# Reading a nanobody interface on the thiamine-binding protein MTH1187

The target is a bacterial thiamine-binding protein of the MTH1187 family: MPMFQITIIPITGKTNIGVSDYIAEIIQFLKESKADYTLTPTATVVNCDTIEECFATMYKMHTLLFDRHNLPRIITNIMIDDRRDIKATPQDKIRDVEDKLI

The starting binder is a nanobody (VHH): QVQLVESGGGLVQAGGSLRLSCAASRSNIIIFFLGWYRQAPGKQRELVADISKGGGAFYADSVKGRFTIARDNAKNTAYLQMNSLKPEDTAVYYCNALYFLDELGELWGQGTQVTVSS

Modelled complex:
């Protein structure tokens, strides 16, 4: 099951608009779209059924703010984890590490 | 080639309703997101409503409670029910799809005019 971690950095050119309001719009889109996501302090993690769905979702997340606001620039960092040799979830990976703690 | 075919636009009185439809020209295509954007003269194109393959729907704040999007995955068709129409809803409505056939792609329809008279 492929997943990606994404950080979206809107560049507003204006001092009176908080970046957190823009991030909330993107997260609200994921929530209403019923995406399988986890918000962290520095990024959003999304699980998809296929790698193609990951890219479609990344595209929507990156373009959403351009479609709703007159923004001059968005910088986006993406890390994709597409493991096909083992059927493990992100929670399985966390659990495996936690089980090894002394 | 895959094409999106929109229908259902037209002229309607304020407070009226219209139903837009958007159908992909092929049935063997996976559509991850299907929805509508609109563009009024002199304005930016804006997202109106979108529905994911799993059925999750997103709406612009300006249309929440008035518009309803639905999709028929078997027909690769989406419907936008637009109720309580206002003159501000006057625009060209474009269907948009993010899809996979042999590769990931994005399609836009040709647009359908919606005109709401006061």
């Amino acid at each position: 099951m492929p997943m990606f971690q994404i950080t979206i950095i809107p560049i507003t050119g204006k001092t009176n608009i908080g970046v957190s309001d823009y991030i909330a719009e993107i997260i609200q889109f994921l929530k209403e779209s019923k995406a399988d996501y986890t918000l962290t302090p520095t990024a959003t993690v999304v699980n998809c059924d296929t790698i193609e769905e990951c890219f479609a979702t990344m595209y929507k997340m990156h373009t959403l703010l351009f479609d709703r606001h007159n923004l001059p620039r968005i910088i986006t960092n993406i890390m994709i984890d597409d493991r096909r040799d083992i059927k493990a979830t992100p929670q399985d990976k966390i659990r495996d590490v936690e089980d090894k703690l002394i | 080639q895959v094409q999106l075919v929109e229908s259902g636009g037209g002229l309607v009185q304020a407070g009226g309703s219209l139903r837009l439809s958007c159908a992909a020209s092929r049935s063997n295509i996976i559509i991850f997101f299907l929805g509508w954007y609109r563009q009024a003269p002199g304005k930016q194109r804006e997202l109106v409503a979108d529905i994911s393959k799993g059925g999750g729907a997103f709406y612009a704040d300006s249309v929440k409670g008035r518009f309803t999007i639905a999709r028929d995955n078997a027909k690769n068709t989406a419907y936008l029910q637009m109720n309580s129409l206002k003159p501000e809803d006057t625009a060209v409505y474009y269907c948009n799809a993010l899809y996979f056939l042999d590769e990931l792609g994005e399609l836009w329809g040709q647009g359908t005019q919606v005109t709401v008279s006061s």

The site is mostly helical. Target Phe29, Phe55, Ala56 and Tyr59 offer nonpolar surface among charged residues such as Glu32, Glu52, Glu53, Lys60 and Asp67. Binder Phe32 and Phe33 (CDR1) and Leu98 and Leu104 (CDR3) pack here, while CDR2 and the framework add polar contacts.

All structures and binding changes here are computed, with nothing measured at the bench. Numbering is sequential along each chain rather than by an antibody scheme. Mutations are always in the binder, and each design builds on the running best, initially the starting sequence.

## The helical face and the loops covering it

Design 1, Phe58→Arg/Phe100→His/Glu106→Leu, is a predicted loss for binding. Originally, binder Phe58 packs against target Phe29, Glu32 and Arg68, binder Phe100 against target Glu52, and binder Glu106 hydrogen-bonds to target Tyr59. The variant cannot be placed reliably on the target. Leucine cannot make that hydrogen bond, and arginine might repel target Arg68, but neither effect is isolated.

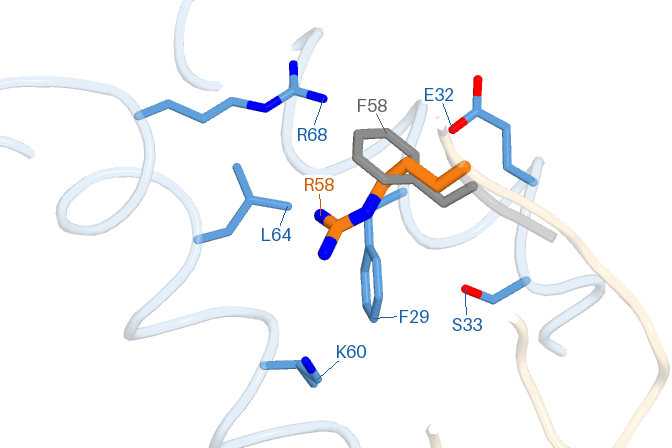
Phe58→Arg near target Phe29, Glu32 and Arg68, with the old side chain gray, the new one orange and target residues blue. Dashes in these pictures mark polar contacts in a single prediction; some don't hold up in repeat predictions, and the text doesn't count them.

In design 2, Phe33→Leu/Ser52→Asn/Leu104→Met produces weaker predicted binding. Binder Phe33 normally lies against target Phe29, Ala56, Thr57 and Lys60, binder Ser52 hydrogen-bonds to the backbone of target Ser33, and binder Leu104 covers target Phe55 and Ala56. No convincing complex emerges. The swaps look conservative, but each changes shape at an existing contact.

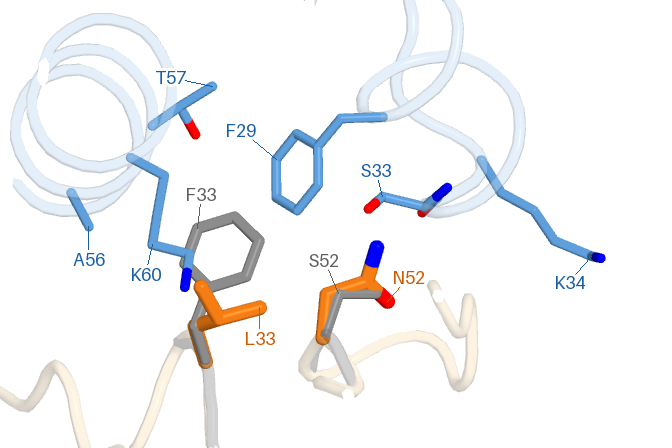
Phe33→Leu/Ser52→Asn laid onto the earlier pose, near target Phe29, Ser33, Ala56 and Lys60.

Design 3, Ala57→Arg/Leu98→Ser/Phe100→His, underperforms the running best in predicted binding. Its position on the target is uncertain. Beforehand, binder Ala57 makes a backbone hydrogen bond with target Glu32, and binder Leu98 sits against target Ala56, Tyr59 and Lys60. Serine would leave much of that surface uncovered, though either accompanying mutation could contribute.

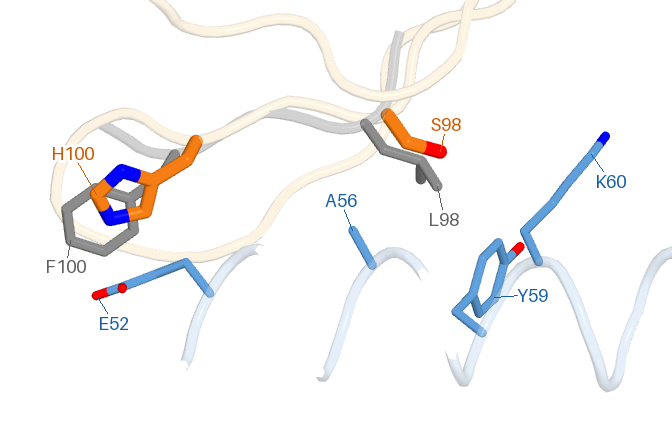
Leu98→Ser/Phe100→His beside target Glu52, Ala56, Tyr59 and Lys60.

In design 4, Phe33→Leu/Gly56→Glu, predicted recognition of the target is poorer than in the running best. Again there is no trustworthy binding geometry. Leucine lacks the broad ring at binder position 33, while glutamate adds bulk and negative charge where binder Gly56 only grazes target Glu32, Ser33 and Lys34.

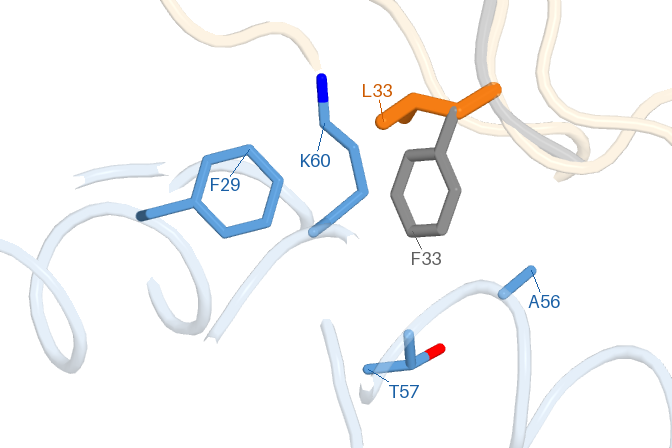
Phe33→Leu overlaid on the earlier pose, with target Phe29, Ala56, Thr57 and Lys60.

Design 5, Phe33→Asp/Asp50→Gln/Gly56→Ala, is a computed loss for binding. The complex is unresolved, but the chemistry suggests why. Aspartate puts a charge on a packing surface, and neutral glutamine cannot reproduce binder Asp50's salt bridge to target Lys60. The starting design remains the running best.

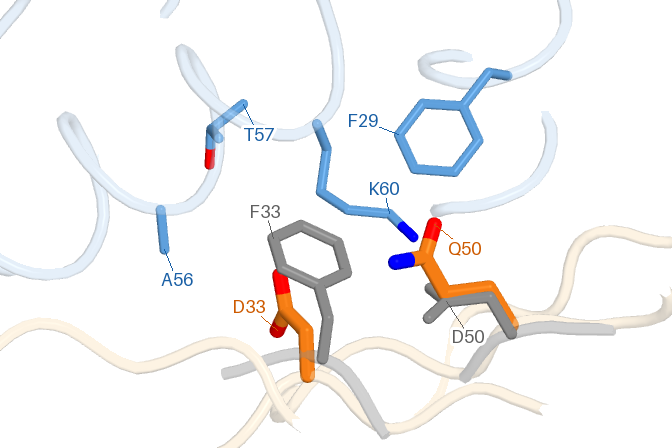
Phe33→Asp/Asp50→Gln overlaid on the earlier pose, with target Phe29, Ala56, Thr57 and Lys60.

## CDR2 and the neighboring core

What Phe58→Thr produces in design 6 is much tighter predicted binding. Threonine keeps the packing on target Phe29 and Glu32 but gives up Arg68. Meanwhile, binder Leu47 gains a backbone hydrogen bond with target Asp67, and binder Asp50 and Ser52 pack against target Phe29 and Ser33, respectively. The salt bridge from binder Lys64 to target Glu32 disappears.

This single mutation accounts for the gain, plausibly because a smaller side chain lets the surrounding surface settle closer. Thr58 is carried forward.

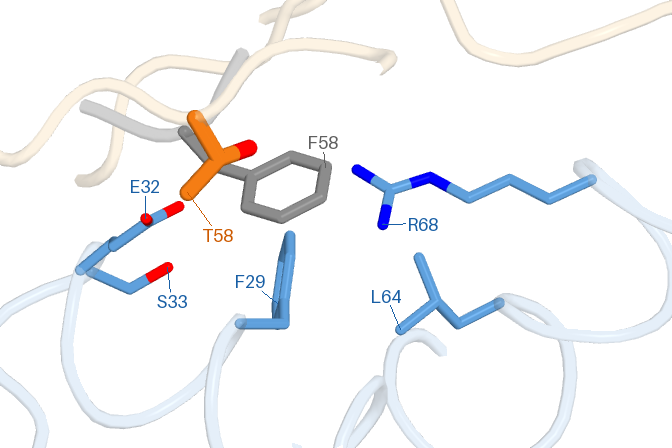
Phe58→Thr beside target Phe29, Glu32, Ser33 and Arg68.

Design 7, Phe33→Met/Leu104→Tyr, falls far below the running best in predicted binding. No dependable pose remains. Flexible methionine replaces the rigid ring against target Phe29 and Ala56, and bulky tyrosine replaces the leucine against target Phe55. Preserving hydrophobic character is apparently not enough for this pair.

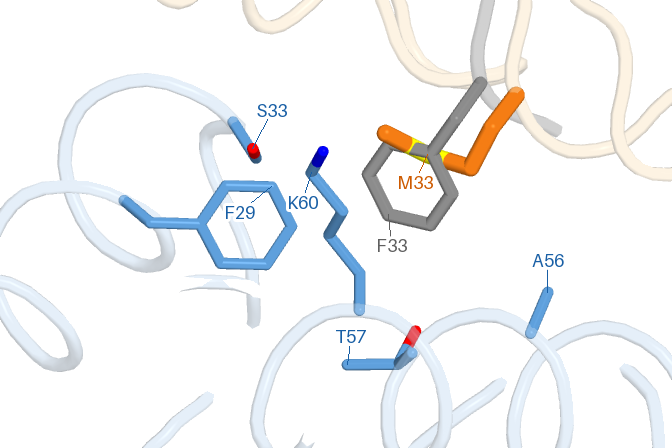
Phe33→Met among target Phe29, Ala56, Thr57 and Lys60.

In design 8, Asn28→Asp/Gly54→Tyr, predicted recognition improves over the running best. Binder Gly54 merely brushes target Lys34, whereas tyrosine packs against it and hydrogen-bonds to target Asp49 and Glu53. A ring suits lysine's hydrocarbon stem, and a hydroxyl suits carboxylates.

Binder position 28 makes no lasting contact either way, so Tyr54 is the likelier contributor, though it is not tested alone. Binder Tyr37 loses its hydrogen bond to target Lys60, and binder Asp50 its packing on target Phe29. Both mutations are kept.

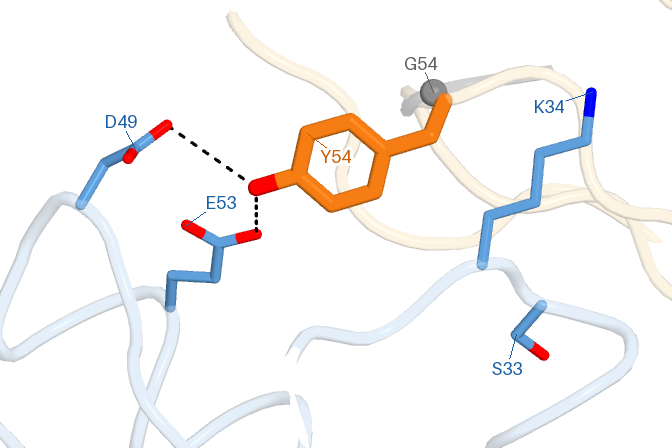
Gly54→Tyr with target Ser33, Lys34, Asp49 and Glu53.

Design 9, Asp50→Glu/Tyr59→Phe, is a large predicted loss for binding. Glutamate preserves the salt bridge to target Lys60, and binder position 59 loses only a faint contact with target Arg68. However, binder Tyr37 disengages from target Asp67 and binder Phe33 from target Thr57, although binder Ala57 regains its backbone bond to target Glu32. The longer acid may shift the interface, but the mutations cannot be separated.

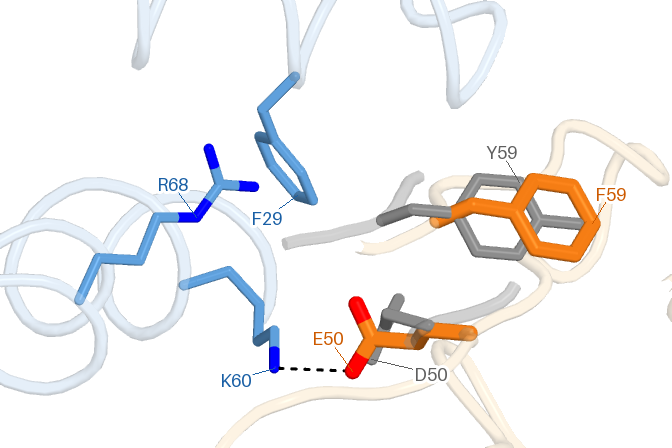
Asp50→Glu/Tyr59→Phe near target Phe29, Lys60 and Arg68.

## CDR3 and the edges of the site

In design 10, Leu34→Met/Phe100→Tyr/Glu103→Ala leaves predicted binding essentially unaltered. Binder positions 34 and 103 have no persistent target contact before or after, and tyrosine packs on target Glu52 just as phenylalanine does. The mutations are not kept.

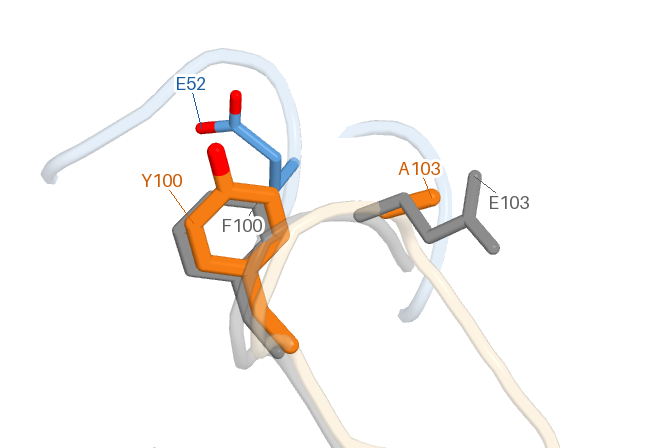
Phe100→Tyr/Glu103→Ala, shown with target Glu52.

Design 11, Tyr54→Asp/Tyr59→Ile, greatly underperforms the running best in modelled binding. It has no reliable placement. Aspartate removes the ring from target Lys34 and puts negative charge near target Asp49 and Glu53, where repulsion is plausible. Binder Tyr59 touches target Arg68 only lightly, but it is also replaced in design 9, so it may matter more than that contact suggests.

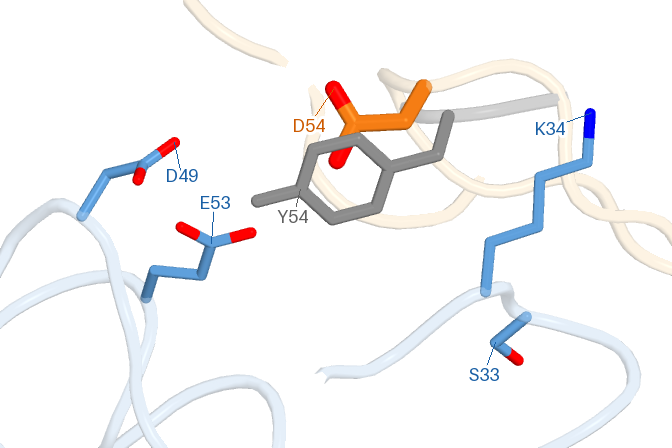
Tyr54→Asp with target Ser33, Lys34, Asp49 and Glu53.

In design 12, Phe33→Trp/Leu104→Thr/Glu106→Ala, predicted recognition is far poorer than in the running best. Tryptophan keeps target Phe29 and Lys60 and reaches Ser33, but loses Ala56 and Thr57. The shortened CDR3 side chains let go of target Phe55, Ala56 and Tyr59. Binder Leu47's backbone bond to target Asp67 and binder Ser52's packing on target Ser33 also vanish, so the disruption is widespread.

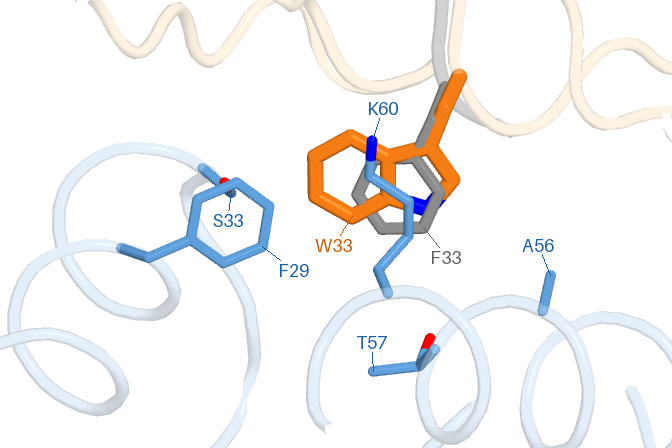
Phe33→Trp among target Phe29, Ser33, Ala56, Thr57 and Lys60.

Design 13, Tyr99→Ile/Phe100→Tyr/Gly105→Arg, is a predicted gain for binding. Binder positions 99 and 105 make no sustained target contact in either form, and position 100 still packs on target Glu52. Binder Asp50 recovers its packing on target Phe29, while binder Tyr54 loses its hydrogen bond to target Asp49.

These contacts do not explain the gain. Tyr100 also appears in the neutral design 10, so an indirect effect of Ile99 or Arg105 on loop shape is possible. All three are carried forward.

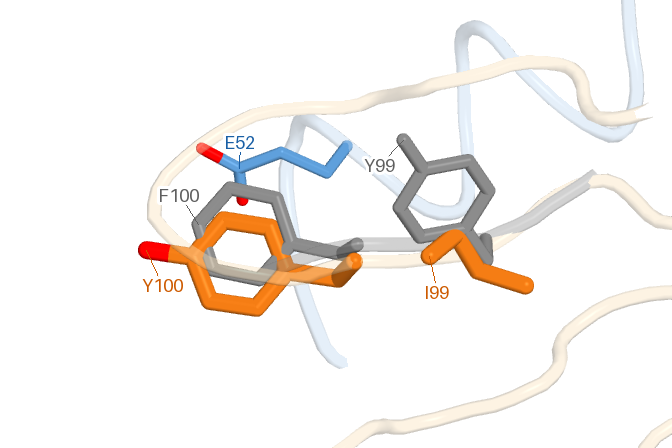
Tyr99→Ile/Phe100→Tyr, shown with target Glu52.

## Around target Glu52, Ala56 and Ser33

In design 14, Phe32→Trp/Phe33→Leu produces much weaker predicted binding. Binder Phe32 normally packs on target Glu52, Glu53 and Ala56, next to binder Phe33. With one side chain enlarged and the other reduced, no credible complex forms, suggesting that this pair needs a close fit to the helix.

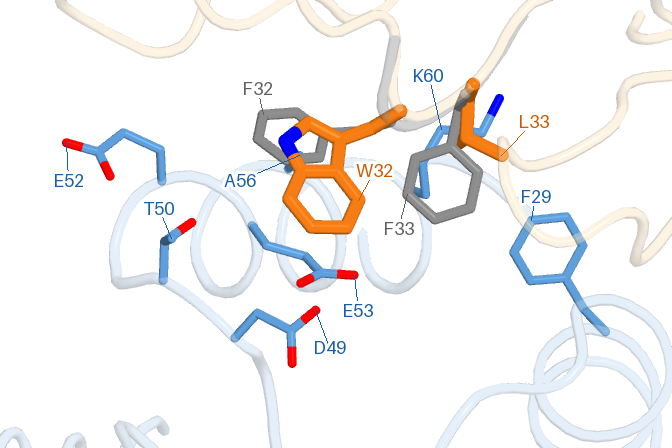
Phe32→Trp/Phe33→Leu laid onto the earlier pose, near target Phe29, Glu52, Glu53, Ala56 and Lys60.

Design 15, Ser52→Gly/Tyr100→Phe, trails the running best by a wide margin in predicted binding. Glycine loses both the hydrogen bond and the packing with target Ser33. New contacts from binder Leu47 to target Asp67 and Arg68, and from binder Thr58 to target Arg68, do not compensate. Phe100 still packs on target Glu52, as in earlier running bests, making the missing serine the likelier cause.

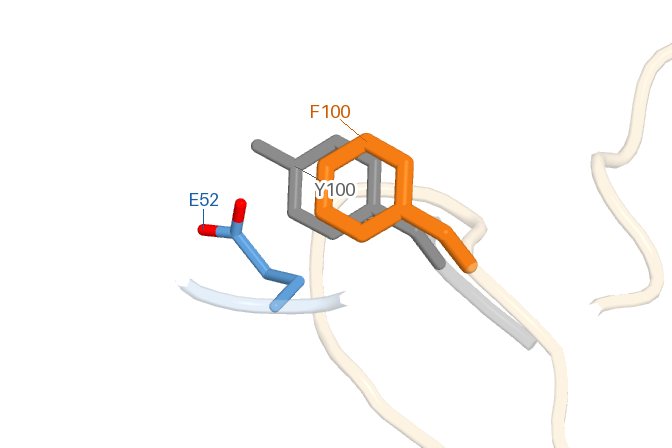
Tyr100→Phe beside target Glu52.

In design 16, Phe32→Glu, predicted recognition is far poorer than in the running best. This mutation alone is enough to leave the pose undetermined. Phenylalanine covers target Ala56 and packs along Glu52 and Glu53. Glutamate presumably sacrifices that packing while bringing like charges together.

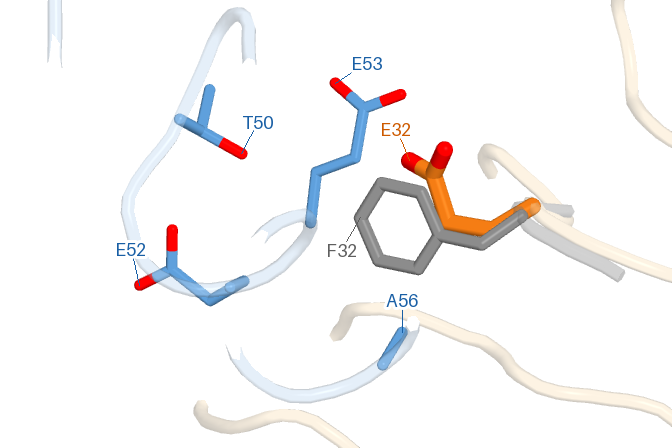
Phe32→Glu overlaid on the earlier pose, with target Thr50, Glu52, Glu53 and Ala56.

Design 17, Phe33→His/Gly56→Tyr, is a large computed loss for binding. The variant finds no well-defined place on the target. Histidine offers a smaller, more polar ring to target Phe29 and Ala56, while tyrosine may crowd the CDR2 turn beside target Ser33. Either could be responsible.

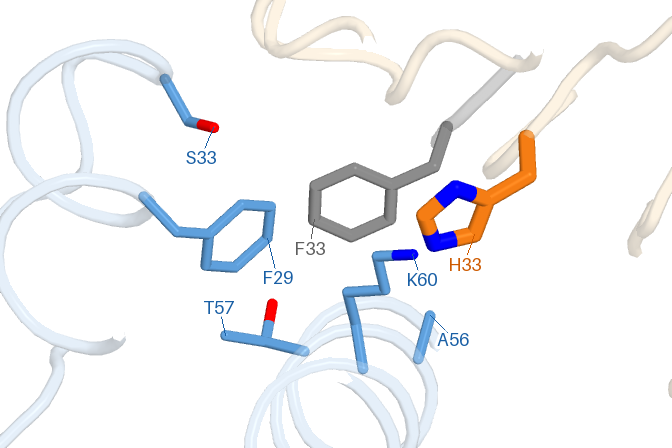
Phe33→His among target Phe29, Ser33, Ala56, Thr57 and Lys60.

What Tyr100→Arg produces in design 18 is roughly unchanged predicted binding. Arginine retains the packing on target Glu52 and adds a salt bridge to it, and binder Leu104 now touches that residue too. A salt bridge may earn little once the cost of shedding water and ordering a flexible side chain is paid. Tyr100 stays.

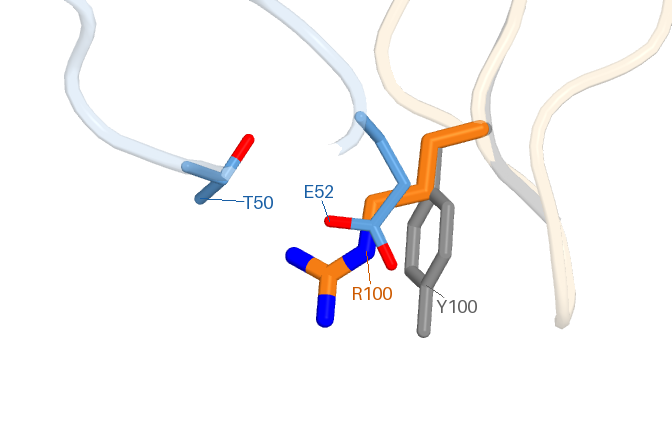
Tyr100→Arg with target Thr50 and Glu52.

Design 19, Ala57→Arg/Leu104→Tyr, falls well short of the running best in predicted binding, with a large drop. Beforehand, binder Ala57 only skims target Glu32, and binder Leu104 packs on target Phe55 and Ala56. Both replacements add bulk, and no reliable complex results. Crowding is plausible, but neither mutation is tested alone.

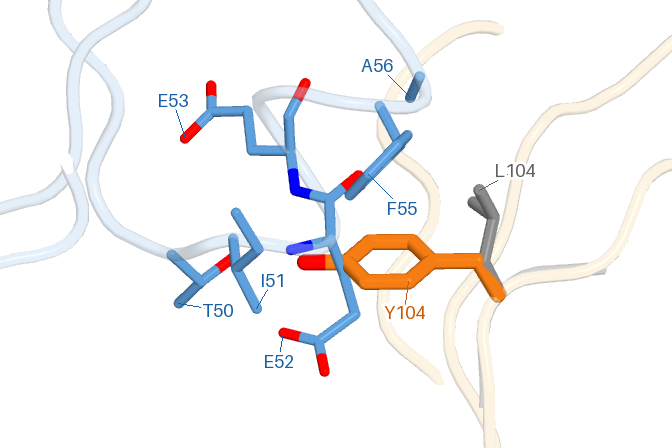
Leu104→Tyr laid onto the earlier pose, near target Glu52, Phe55 and Ala56.

## What this surface wants from a binder

The overall best is design 13, which carries Asn28→Asp/Gly54→Tyr/Phe58→Thr/Tyr99→Ile/Phe100→Tyr/Gly105→Arg. Its interface is confidently modelled, and its predicted binding is far better than the starting design's.

Its sequence is: QVQLVESGGGLVQAGGSLRLSCAASRSDIIIFFLGWYRQAPGKQRELVADISKYGGATYADSVKGRFTIARDNAKNTAYLQMNSLKPEDTAVYYCNALIYLDELRELWGQGTQVTVSS

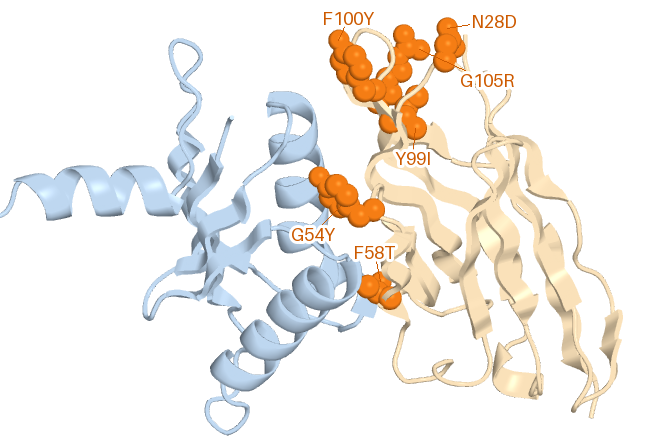
The whole final complex, with the target pale blue, the binder pale orange and side chains that differ from the start as orange spheres.

The predictions favor a closely fitted nonpolar core: binder Phe32, Phe33, Leu98 and Leu104 around target Ala56, extending to target Phe29, Phe55 and Tyr59. Every design that replaces one of them fares worse, although only Phe32→Glu is isolated.

In CDR2, they favor compact threonine at position 58, the clearest single improvement, and tyrosine at 54 against target Lys34 and Glu53. They also favor keeping binder Asp50 for target Lys60, binder Ser52 for target Ser33, and binder Glu106 for target Tyr59. Binder position 100 is more forgiving, with phenylalanine, tyrosine and arginine all able to pack on target Glu52.

The final model has further polar supports, untested by mutation. Binder Lys53 forms salt bridges with target Asp49 and Glu53, framework Tyr37 and Leu47 hydrogen-bond to target Asp67, and framework Gln44 bonds to the backbone of target Phe66 and His69.

The predictions argue against acids facing the target's Asp49, Glu52 and Glu53 patch, and against resizing the core side chains. More tentatively, they discourage replacing binder Gly56, Ala57 or Tyr59, even though their direct contacts are modest.